Q: The target is a carrier domain-containing protein from Mycobacteriaceae: MNPIVLKFVRRRVPDAEVADFDKAIWDLDLDSLDIAEMVEVLEQEFSVNADLEKVDDCTSPAQIKDYFRALIGTE

The starting antibody Fv, numbered sequentially along each chain, is: VH: EVQLVESGGGLIQPGGSLRLSCAASGFTFRLYDMSWVRQAPGKGLEWVSVIDDLGKIGYADSVKGRFTISRDNSKNTLYLQMSSLRAEDTAVYYCARILLNYIQYWGQGTMVTVSS VL: DIQMTQSPFTLSASVGDRVTITCRASQSISNNLNWYQQKPGKAPKLLIYAASILQSGVPSRFSGSESGTDFTLTISSLQPEDFATYYCQQSYSLPTTFGQGTKVEIK

This is the structural model for those sequences.
């Protein structure tokens, strides 16, 4: 999961590391298109379907990871 | 299922040109970085070129100025335009799908032979 | 450019043996080291990324480790399907570079 999230965060913050995933999505300059594309790659790599309203409730990349961890665990 | 199918290899004379294609399916092509890696007969692997999902490109020094990587996201196709071909370009050319900085999937390869 | 020195070039082993293959990077690459397996006439296949993380579907007898600039691929109990050539790759910086390969053969 970290390689996918890191790929999309680094579009905006080239030197980002996993430790930066606790920062707010807005503070990382990520927009809604960045998040939608990250989610699309996560869905494909893990064969899951995300609820976009629940993704919209996430305020950091770490929260998106936590949501996908729970989603993968229930599949 | 992820599939990468290379085509366009063949026999060409030194100084000639050839265009390789890689047809991609089973994933959202526009969101992935793509690469060409080659392997001369009986030899190891050599990175050739990369194009990321935003269109940024890198080349190995051995091919700079002679090879051009490109992608057409509407056709789910990766290309390698090769010109000024030399005998040392003789290799199997693999299409590669990258996640972050590692190759998750490889195509079957297409053989390019540069010989008089 | 970062050079990857892989050893041994050829390794003869029997089914059930513990096999160890090493790569040394010419400079620090952190954990940006990947391992691939290639069988004759076939494309390479990813085994391990980030030095130690197994790709999905790869058997648990494969493992990777690092110590400084030295990286190790281990097969805990060699199986008949593991006779192949193995390559390391640094993915820290462009140009990304491969080791020269280790051919694992039947003793």
């Amino acid at each position: 999961m970290n390689p996918i999230v890191l790929k999309f965060v680094r579009r905006r913050v080239p030197d980002a590391e996993v430790a930066d995933f606790d920062k707010a999505i807005w503070d990382l300059d990520l927009d809604s298109l960045d998040i939608a594309e990250m989610v699309e790659v996560l869905e494909q790599e893990f064969s899951v379907n995300a609820d976009l309203e629940k993704v919209d409730d996430c305020t950091s990349p770490a929260q998106i990871k936590d949501y996908f961890r729970a989603l993968i665990g229930t599949e | 299922e992820v599939q990468l199918v290379e085509s366009g290899g063949g026999l060409i004379q030194p100084g000639g040109s050839l265009r390789l294609s890689c047809a991609a399916s089973g994933f959202t092509f526009r969101l992935y970085d793509m690469s060409w890696v080659r392997q001369a007969p009986g030899k190891g692997l050599e990175w050739v070129s990369v194009i990321d999902d935003l269109g940024k490109i890198g080349y190995a020094d051995s091919v700079k100025g002679r090879f051009t990587i490109s992608r057409d996201n509407s056709k789910n196709t990766l290309y390698l335009q090769m010109s000024s071909l030399r005998a040392e370009d003789t290799a199997v050319y693999y299409c590669a799908r990258i996640l972050l900085n590692y190759i998750q999937y490889w195509g079957q390869g297409t053989m390019v032979t540069v010989s008089s | 450019d970062i050079q990857m020195t892989q050893s041994p070039f050829t390794l003869s082993a029997s089914v059930g043996d513990r096999v160890t293959i090493t790569c040394r990077a010419s400079q620090s690459i952190s954990n940006n080291l990947n391992w691939y397996q290639q069988k004759p006439g076939k494309a390479p296949k990813l085994l391990i990324y980030a030095a130690s993380i197994l790709q999905s579907g790869v058997p648990s007898r494969f493992s990777g480790s690092e110590s400084g600039t030295d990286f190790t691929l281990t097969i805990s109990s060699l199986q008949p399907e593991d006779f192949a050539t193995y390559y390391c790759q640094q993915s820290y910086s462009l140009p990304t570079t491969f080791g020269q390969g280790t051919k694992v053969e039947i003793k």

A: All structures and binding effects here come from computational prediction, not laboratory measurement.

Q: What does heavy p.Arg97Ala do in CDR-H3, where the arginine forms a salt bridge with target Glu45?

A: It is predicted to be very harmful. The mutant has no reliable placement, plausibly because alanine cannot pair with that acid.

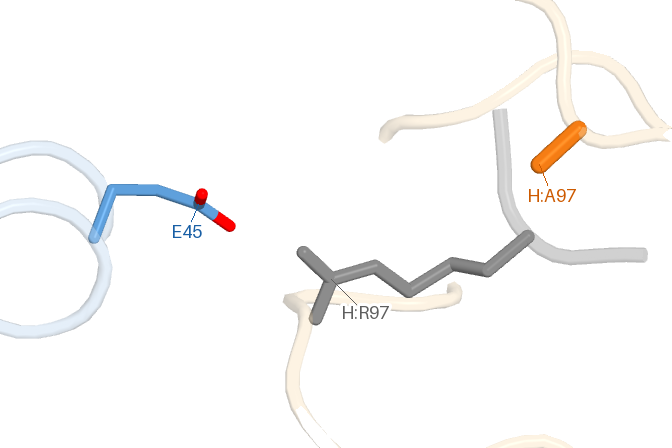
Heavy p.Arg97Ala near target Glu45, with the old side chain gray, the new one orange and target residues blue. Throughout, dashed lines are the polar contacts of just the one model drawn; only those that persist from model to model count as bonds in the text.

Q: Heavy Leu99 rests against target Pro3 and Ile4, and heavy Tyr102 against that same proline. What about heavy p.Leu99Tyr with p.Tyr102Leu?

A: The predicted effect is strongly negative, and no dependable complex emerges. Tyrosine may crowd heavy position 99, but either CDR-H3 swap could be responsible.

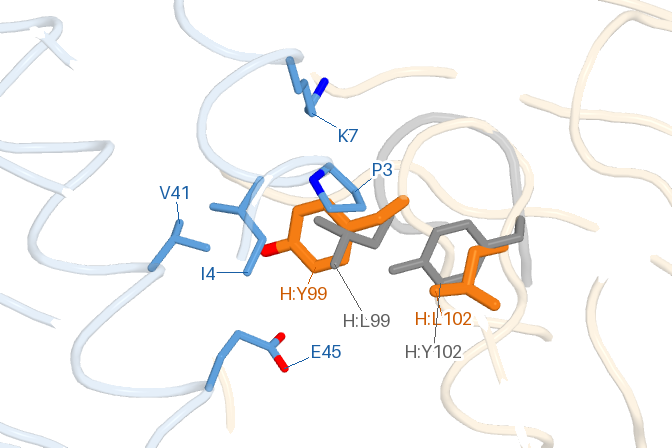
Heavy p.Leu99Tyr and p.Tyr102Leu near target Pro3 and Ile4.

Q: And heavy p.Leu99Tyr with p.Leu100Val, where heavy Leu100 touches target Pro3 and Lys7?

A: This pair is also predicted to be very harmful, leaving the binding geometry uncertain. The shared tyrosine suggests crowding, though it is never tested alone.

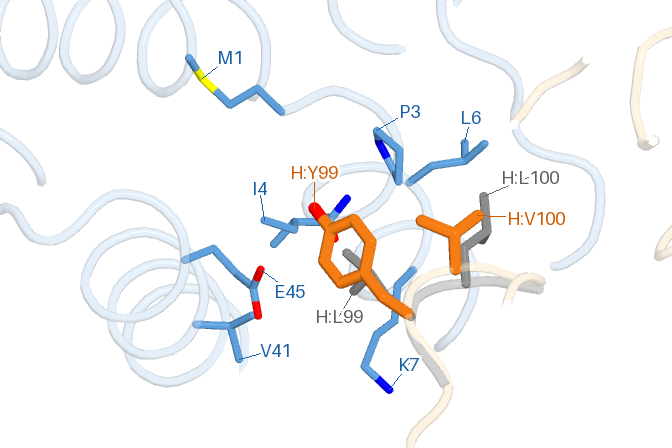
Heavy p.Leu99Tyr and p.Leu100Val overlaid on the baseline pose near target Pro3, Ile4 and Lys7.

Q: In CDR-H1, heavy Tyr32 touches target Val41 and hydrogen-bonds to target Glu45. What follows from heavy p.Tyr32Phe, together with p.Tyr102Phe beside target Pro3?

A: They are predicted to be harmless, and the baseline stays. Both rings keep their packing, which may explain the tolerance. Target Glu45 loses hydrogen bonds from heavy positions 32 and 104, while target Lys7 loses its bridge to heavy Asp33 but gains contact with heavy Leu99.

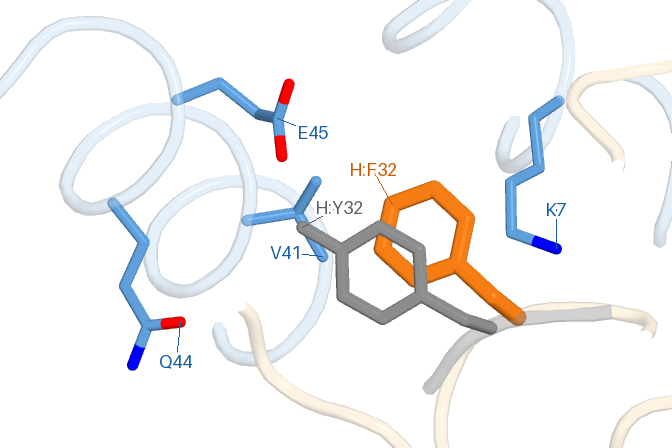
Heavy p.Tyr32Phe near target Val41 and Glu45.

Q: Heavy Leu31 lies against target Glu37, Glu40 and Val41, its backbone hydrogen-bonding to target Lys7. How does heavy p.Leu31Phe fare?

A: The predicted effect is neutral, so it is not kept. The ring meets target Ile4, Lys7, Phe8 and Val41, perhaps offsetting hydrogen bonds lost here and at heavy Thr28.

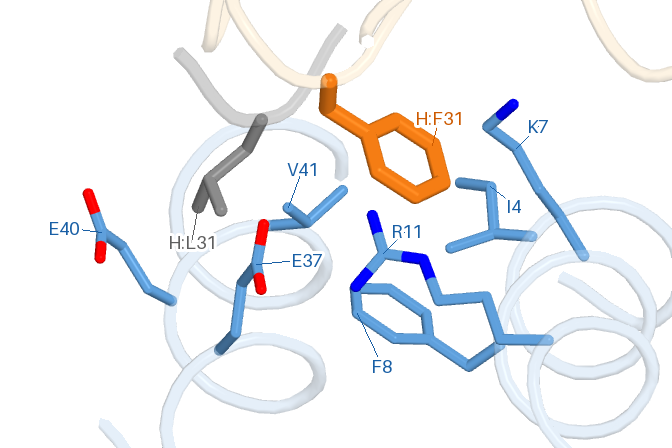
Heavy p.Leu31Phe near target Ile4, Lys7, Phe8 and Val41.

Q: What about heavy p.Arg30Pro, at a CDR-H1 arginine that forms salt bridges with target Glu37 and Glu40?

A: Its predicted effect is strongly negative. No trustworthy pose appears; proline removes the charge and may also distort the loop.

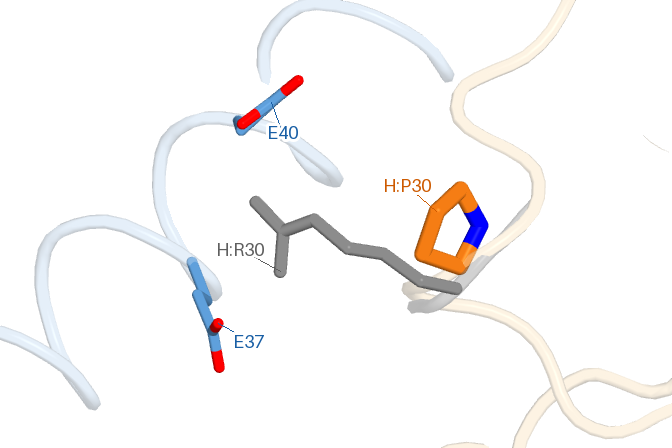
Heavy p.Arg30Pro near target Glu37 and Glu40.

Q: And heavy p.Leu54Gln, at a CDR-H2 leucine touching target Arg11?

A: It is predicted to be helpful and enters the baseline. Glutamine touches the same arginine, so the contacts do not explain the gain. A polar side chain may simply suit that charged neighbor better.

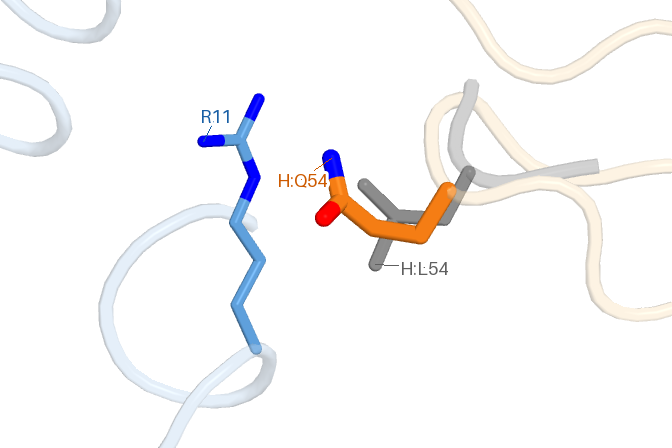
Heavy p.Leu54Gln near target Arg11.

Q: Heavy Ile98 has no stable target contact, while heavy Leu99 meets target Pro3 and Ile4. What do heavy p.Ile98Asp and p.Leu99Ile do?

A: Their predicted effect is positive, and both carry forward. The aspartate makes no lasting contact, while the isoleucine adds target Lys7. Heavy Tyr32 switches its hydrogen bond from target Glu45 to Gln44, heavy Arg30 loses target Glu40, and heavy Tyr102 leaves target Pro3. Isoleucine may fit better, but neither swap can be credited alone.

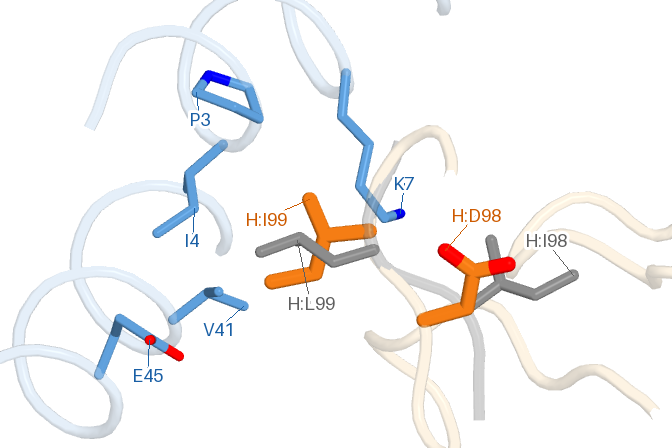
Heavy p.Ile98Asp and p.Leu99Ile with target Pro3, Ile4 and Lys7.

Q: Heavy Leu100 now touches target Pro3, Leu6 and Lys7, and heavy Tyr102 hydrogen-bonds to target Glu45. What about heavy p.Leu100Glu with p.Tyr102Gly?

A: The combination is predicted to be very harmful. Glutamate only grazes target Pro3 and Lys7, glycine holds no contact, and heavy Ile99 loses target Pro3. Reduced nonpolar packing is a likely cause.

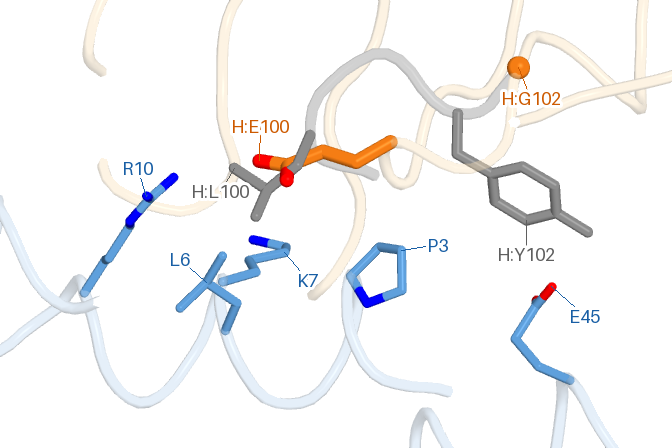
Heavy p.Leu100Glu and p.Tyr102Gly near target Pro3, Leu6, Lys7 and Glu45.

Q: Heavy Leu31 still meets target Lys7, Glu37, Glu40 and Val41, and heavy Asp33 forms a salt bridge with that lysine. How does heavy p.Leu31Ile with p.Asp33Pro fare?

A: The predicted effect is strongly negative, with no convincing placement. Lost charge pairing or a reshaped CDR-H1 could account for it.

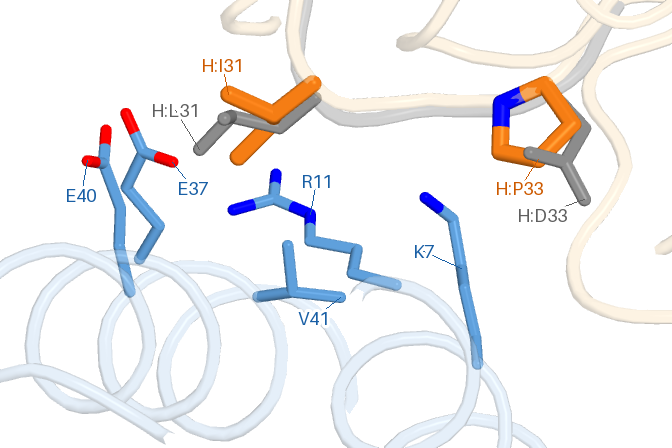
Heavy p.Leu31Ile and p.Asp33Pro overlaid on the baseline pose near target Lys7, Glu37 and Val41.

Q: In CDR-L1, light Asn32 has no consistent target contact. What does light p.Asn32Tyr do?

A: It is predicted to be harmless, leaving the baseline unchanged. Tyrosine reaches target Leu6 and hydrogen-bonds to target Glu17, but these extra contacts apparently add little.

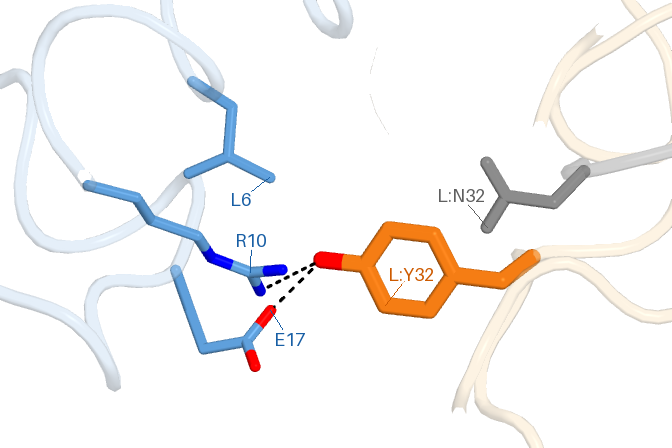
Light p.Asn32Tyr near target Leu6, Arg10 and Glu17.

Q: What about heavy p.Arg97Lys, at the bridge to target Glu45, with light p.Tyr92Asp, at a CDR-L3 position without stable target contact?

A: Together they are predicted to be helpful, and this mutant becomes the baseline. Lysine keeps the bridge, and light Asp92 makes no lasting contact. Heavy Tyr32 returns its hydrogen bond from target Gln44 to Glu45, and both it and heavy Ile99 now pack against that glutamate. A closer fit there may explain the gain, though the swaps' contributions cannot be separated.

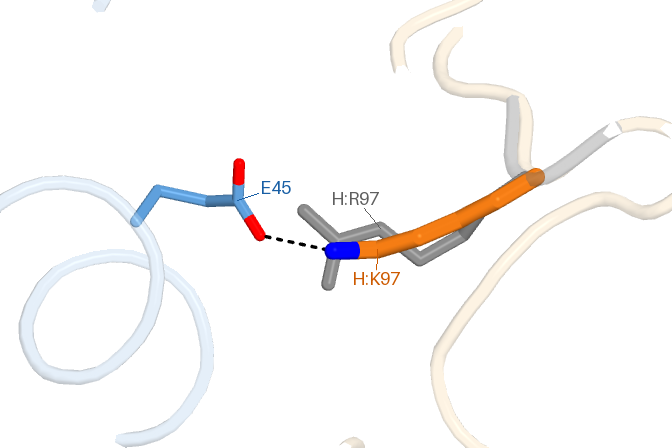
Heavy p.Arg97Lys near target Glu45.

Q: Heavy Asp33 pairs with target Lys7, and heavy Ile99 touches target Pro3, Ile4, Lys7 and Glu45. What follows from heavy p.Asp33Pro with p.Ile99Phe?

A: A strongly negative effect is predicted. Proline holds no target contact, phenylalanine keeps only target Ile4 and Glu45, and heavy Leu31 and Leu100 also lose their hold on target Lys7. Disruption around that lysine probably matters.

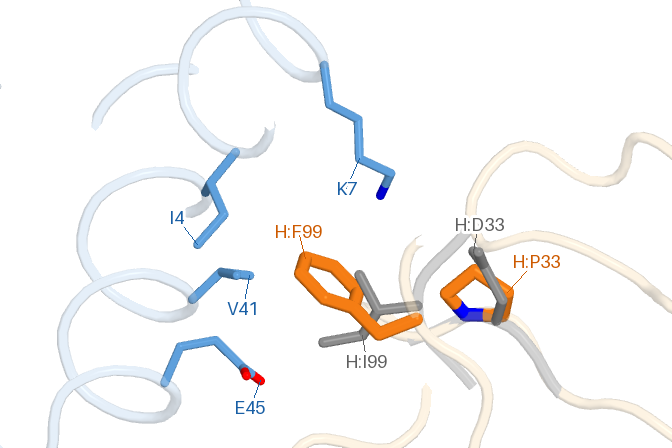
Heavy p.Asp33Pro and p.Ile99Phe near target Ile4, Lys7 and Glu45, with the baseline overlaid on the mutant pose.

Q: In CDR-H1, heavy Thr28 hydrogen-bonds to target Glu40 and Gln44. How does heavy p.Thr28Ile fare alongside p.Leu100Ile, at the leucine covering target Pro3, Leu6 and Lys7?

A: The pair is predicted to be harmful. Heavy Ile28 touches both partners but retains only the backbone hydrogen bond to target Gln44, and heavy Ile100 loses target Pro3. Either loss could contribute.

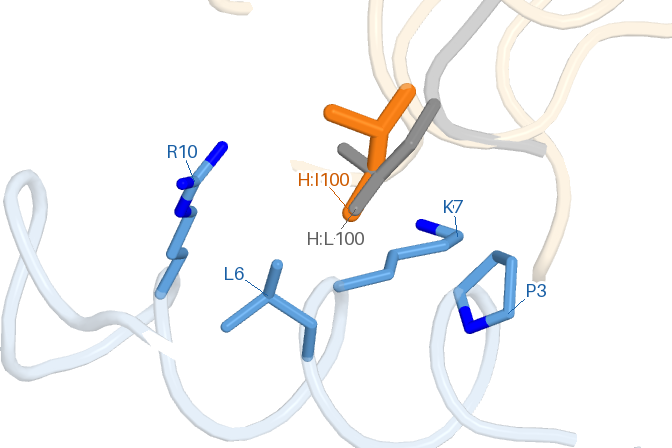
Heavy p.Leu100Ile near target Pro3, Leu6 and Lys7.

Q: What about heavy p.Leu31Phe, at the leucine contacting target Lys7, Glu37, Glu40 and Val41, with heavy p.Gln54Leu beside target Arg11?

A: Here the predicted effect is strongly negative. Phenylalanine keeps the packing but loses the backbone bond to target Lys7, and leucine loses target Arg11. Undoing the earlier favorable swap probably contributes, and the ring, previously neutral, may suit this background less well.

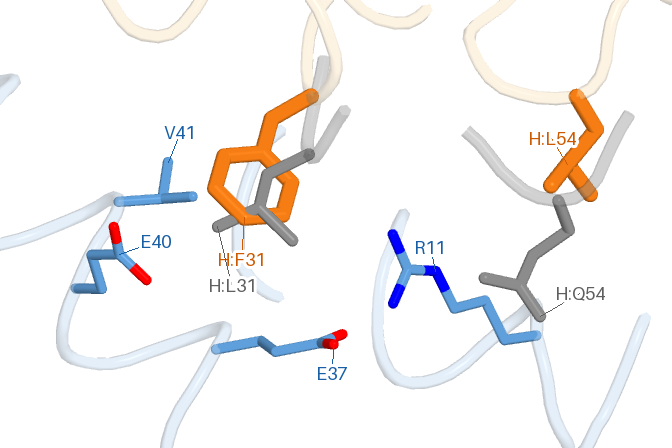
Heavy p.Leu31Phe and p.Gln54Leu near target Arg11, Glu37, Glu40 and Val41.

Q: In CDR-H1, heavy Phe27 just brushes target Gln44, while heavy Asp33 bridges to target Lys7. What do heavy p.Phe27Met and p.Asp33Ile do?

A: They are predicted to be very harmful, and the pose is uncertain. Isoleucine cannot pair with lysine's charge, and methionine might support the loop less well.

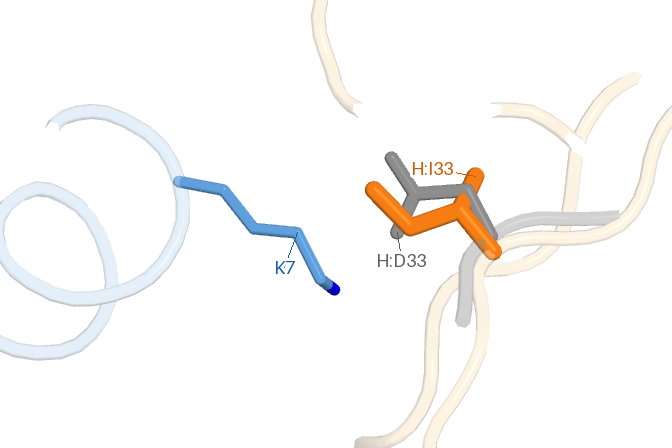
Heavy p.Asp33Ile overlaid on the baseline pose near target Lys7.

Q: Which design comes out best overall?

A: The one carrying heavy p.Leu54Gln, p.Arg97Lys, p.Ile98Asp and p.Leu99Ile, plus light p.Tyr92Asp. Against the start, their predicted effect is strongly positive, and the interface is confidently modelled.

Its sequence is: VH: EVQLVESGGGLIQPGGSLRLSCAASGFTFRLYDMSWVRQAPGKGLEWVSVIDDQGKIGYADSVKGRFTISRDNSKNTLYLQMSSLRAEDTAVYYCAKDILNYIQYWGQGTMVTVSS VL: DIQMTQSPFTLSASVGDRVTITCRASQSISNNLNWYQQKPGKAPKLLIYAASILQSGVPSRFSGSESGTDFTLTISSLQPEDFATYYCQQSDSLPTTFGQGTKVEIK

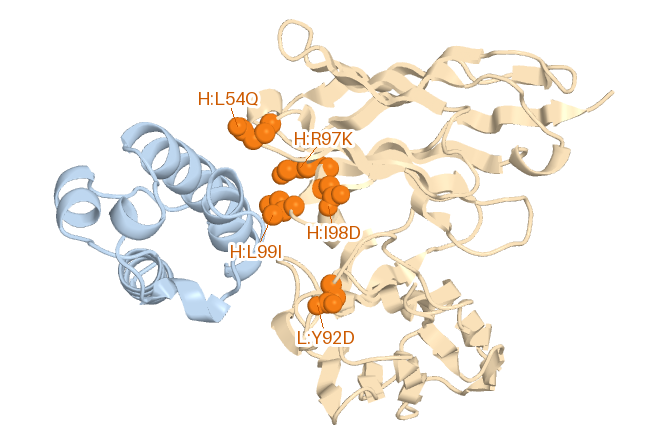
The final complex, with the target pale blue, the binder pale orange and side chains differing from the start as orange spheres.

Q: What does this target want from a binder?

A: The predictions favor heavy-chain loops that meet its helices with matching charges around aliphatic packing. That means positive side chains at heavy 30 and 97 for target Glu37 and Glu45, and aspartates at heavy 33 and 53 for target Lys7, the latter also reaching target Arg11. Heavy Ile99 and Leu100 together cover target Pro3, Ile4, Leu6 and Lys7, while heavy Leu31 and an aromatic ring at heavy 32 cover target Val41. Polar side chains appear to suit heavy 28 and 54.

The predictions argue against alanine at heavy 97 and proline at heavy 30. On evidence from paired swaps only, they also disfavor aromatics at heavy 99, proline or isoleucine at heavy 33, and replacing heavy Leu100. Extra contacts alone do not ensure better predicted binding.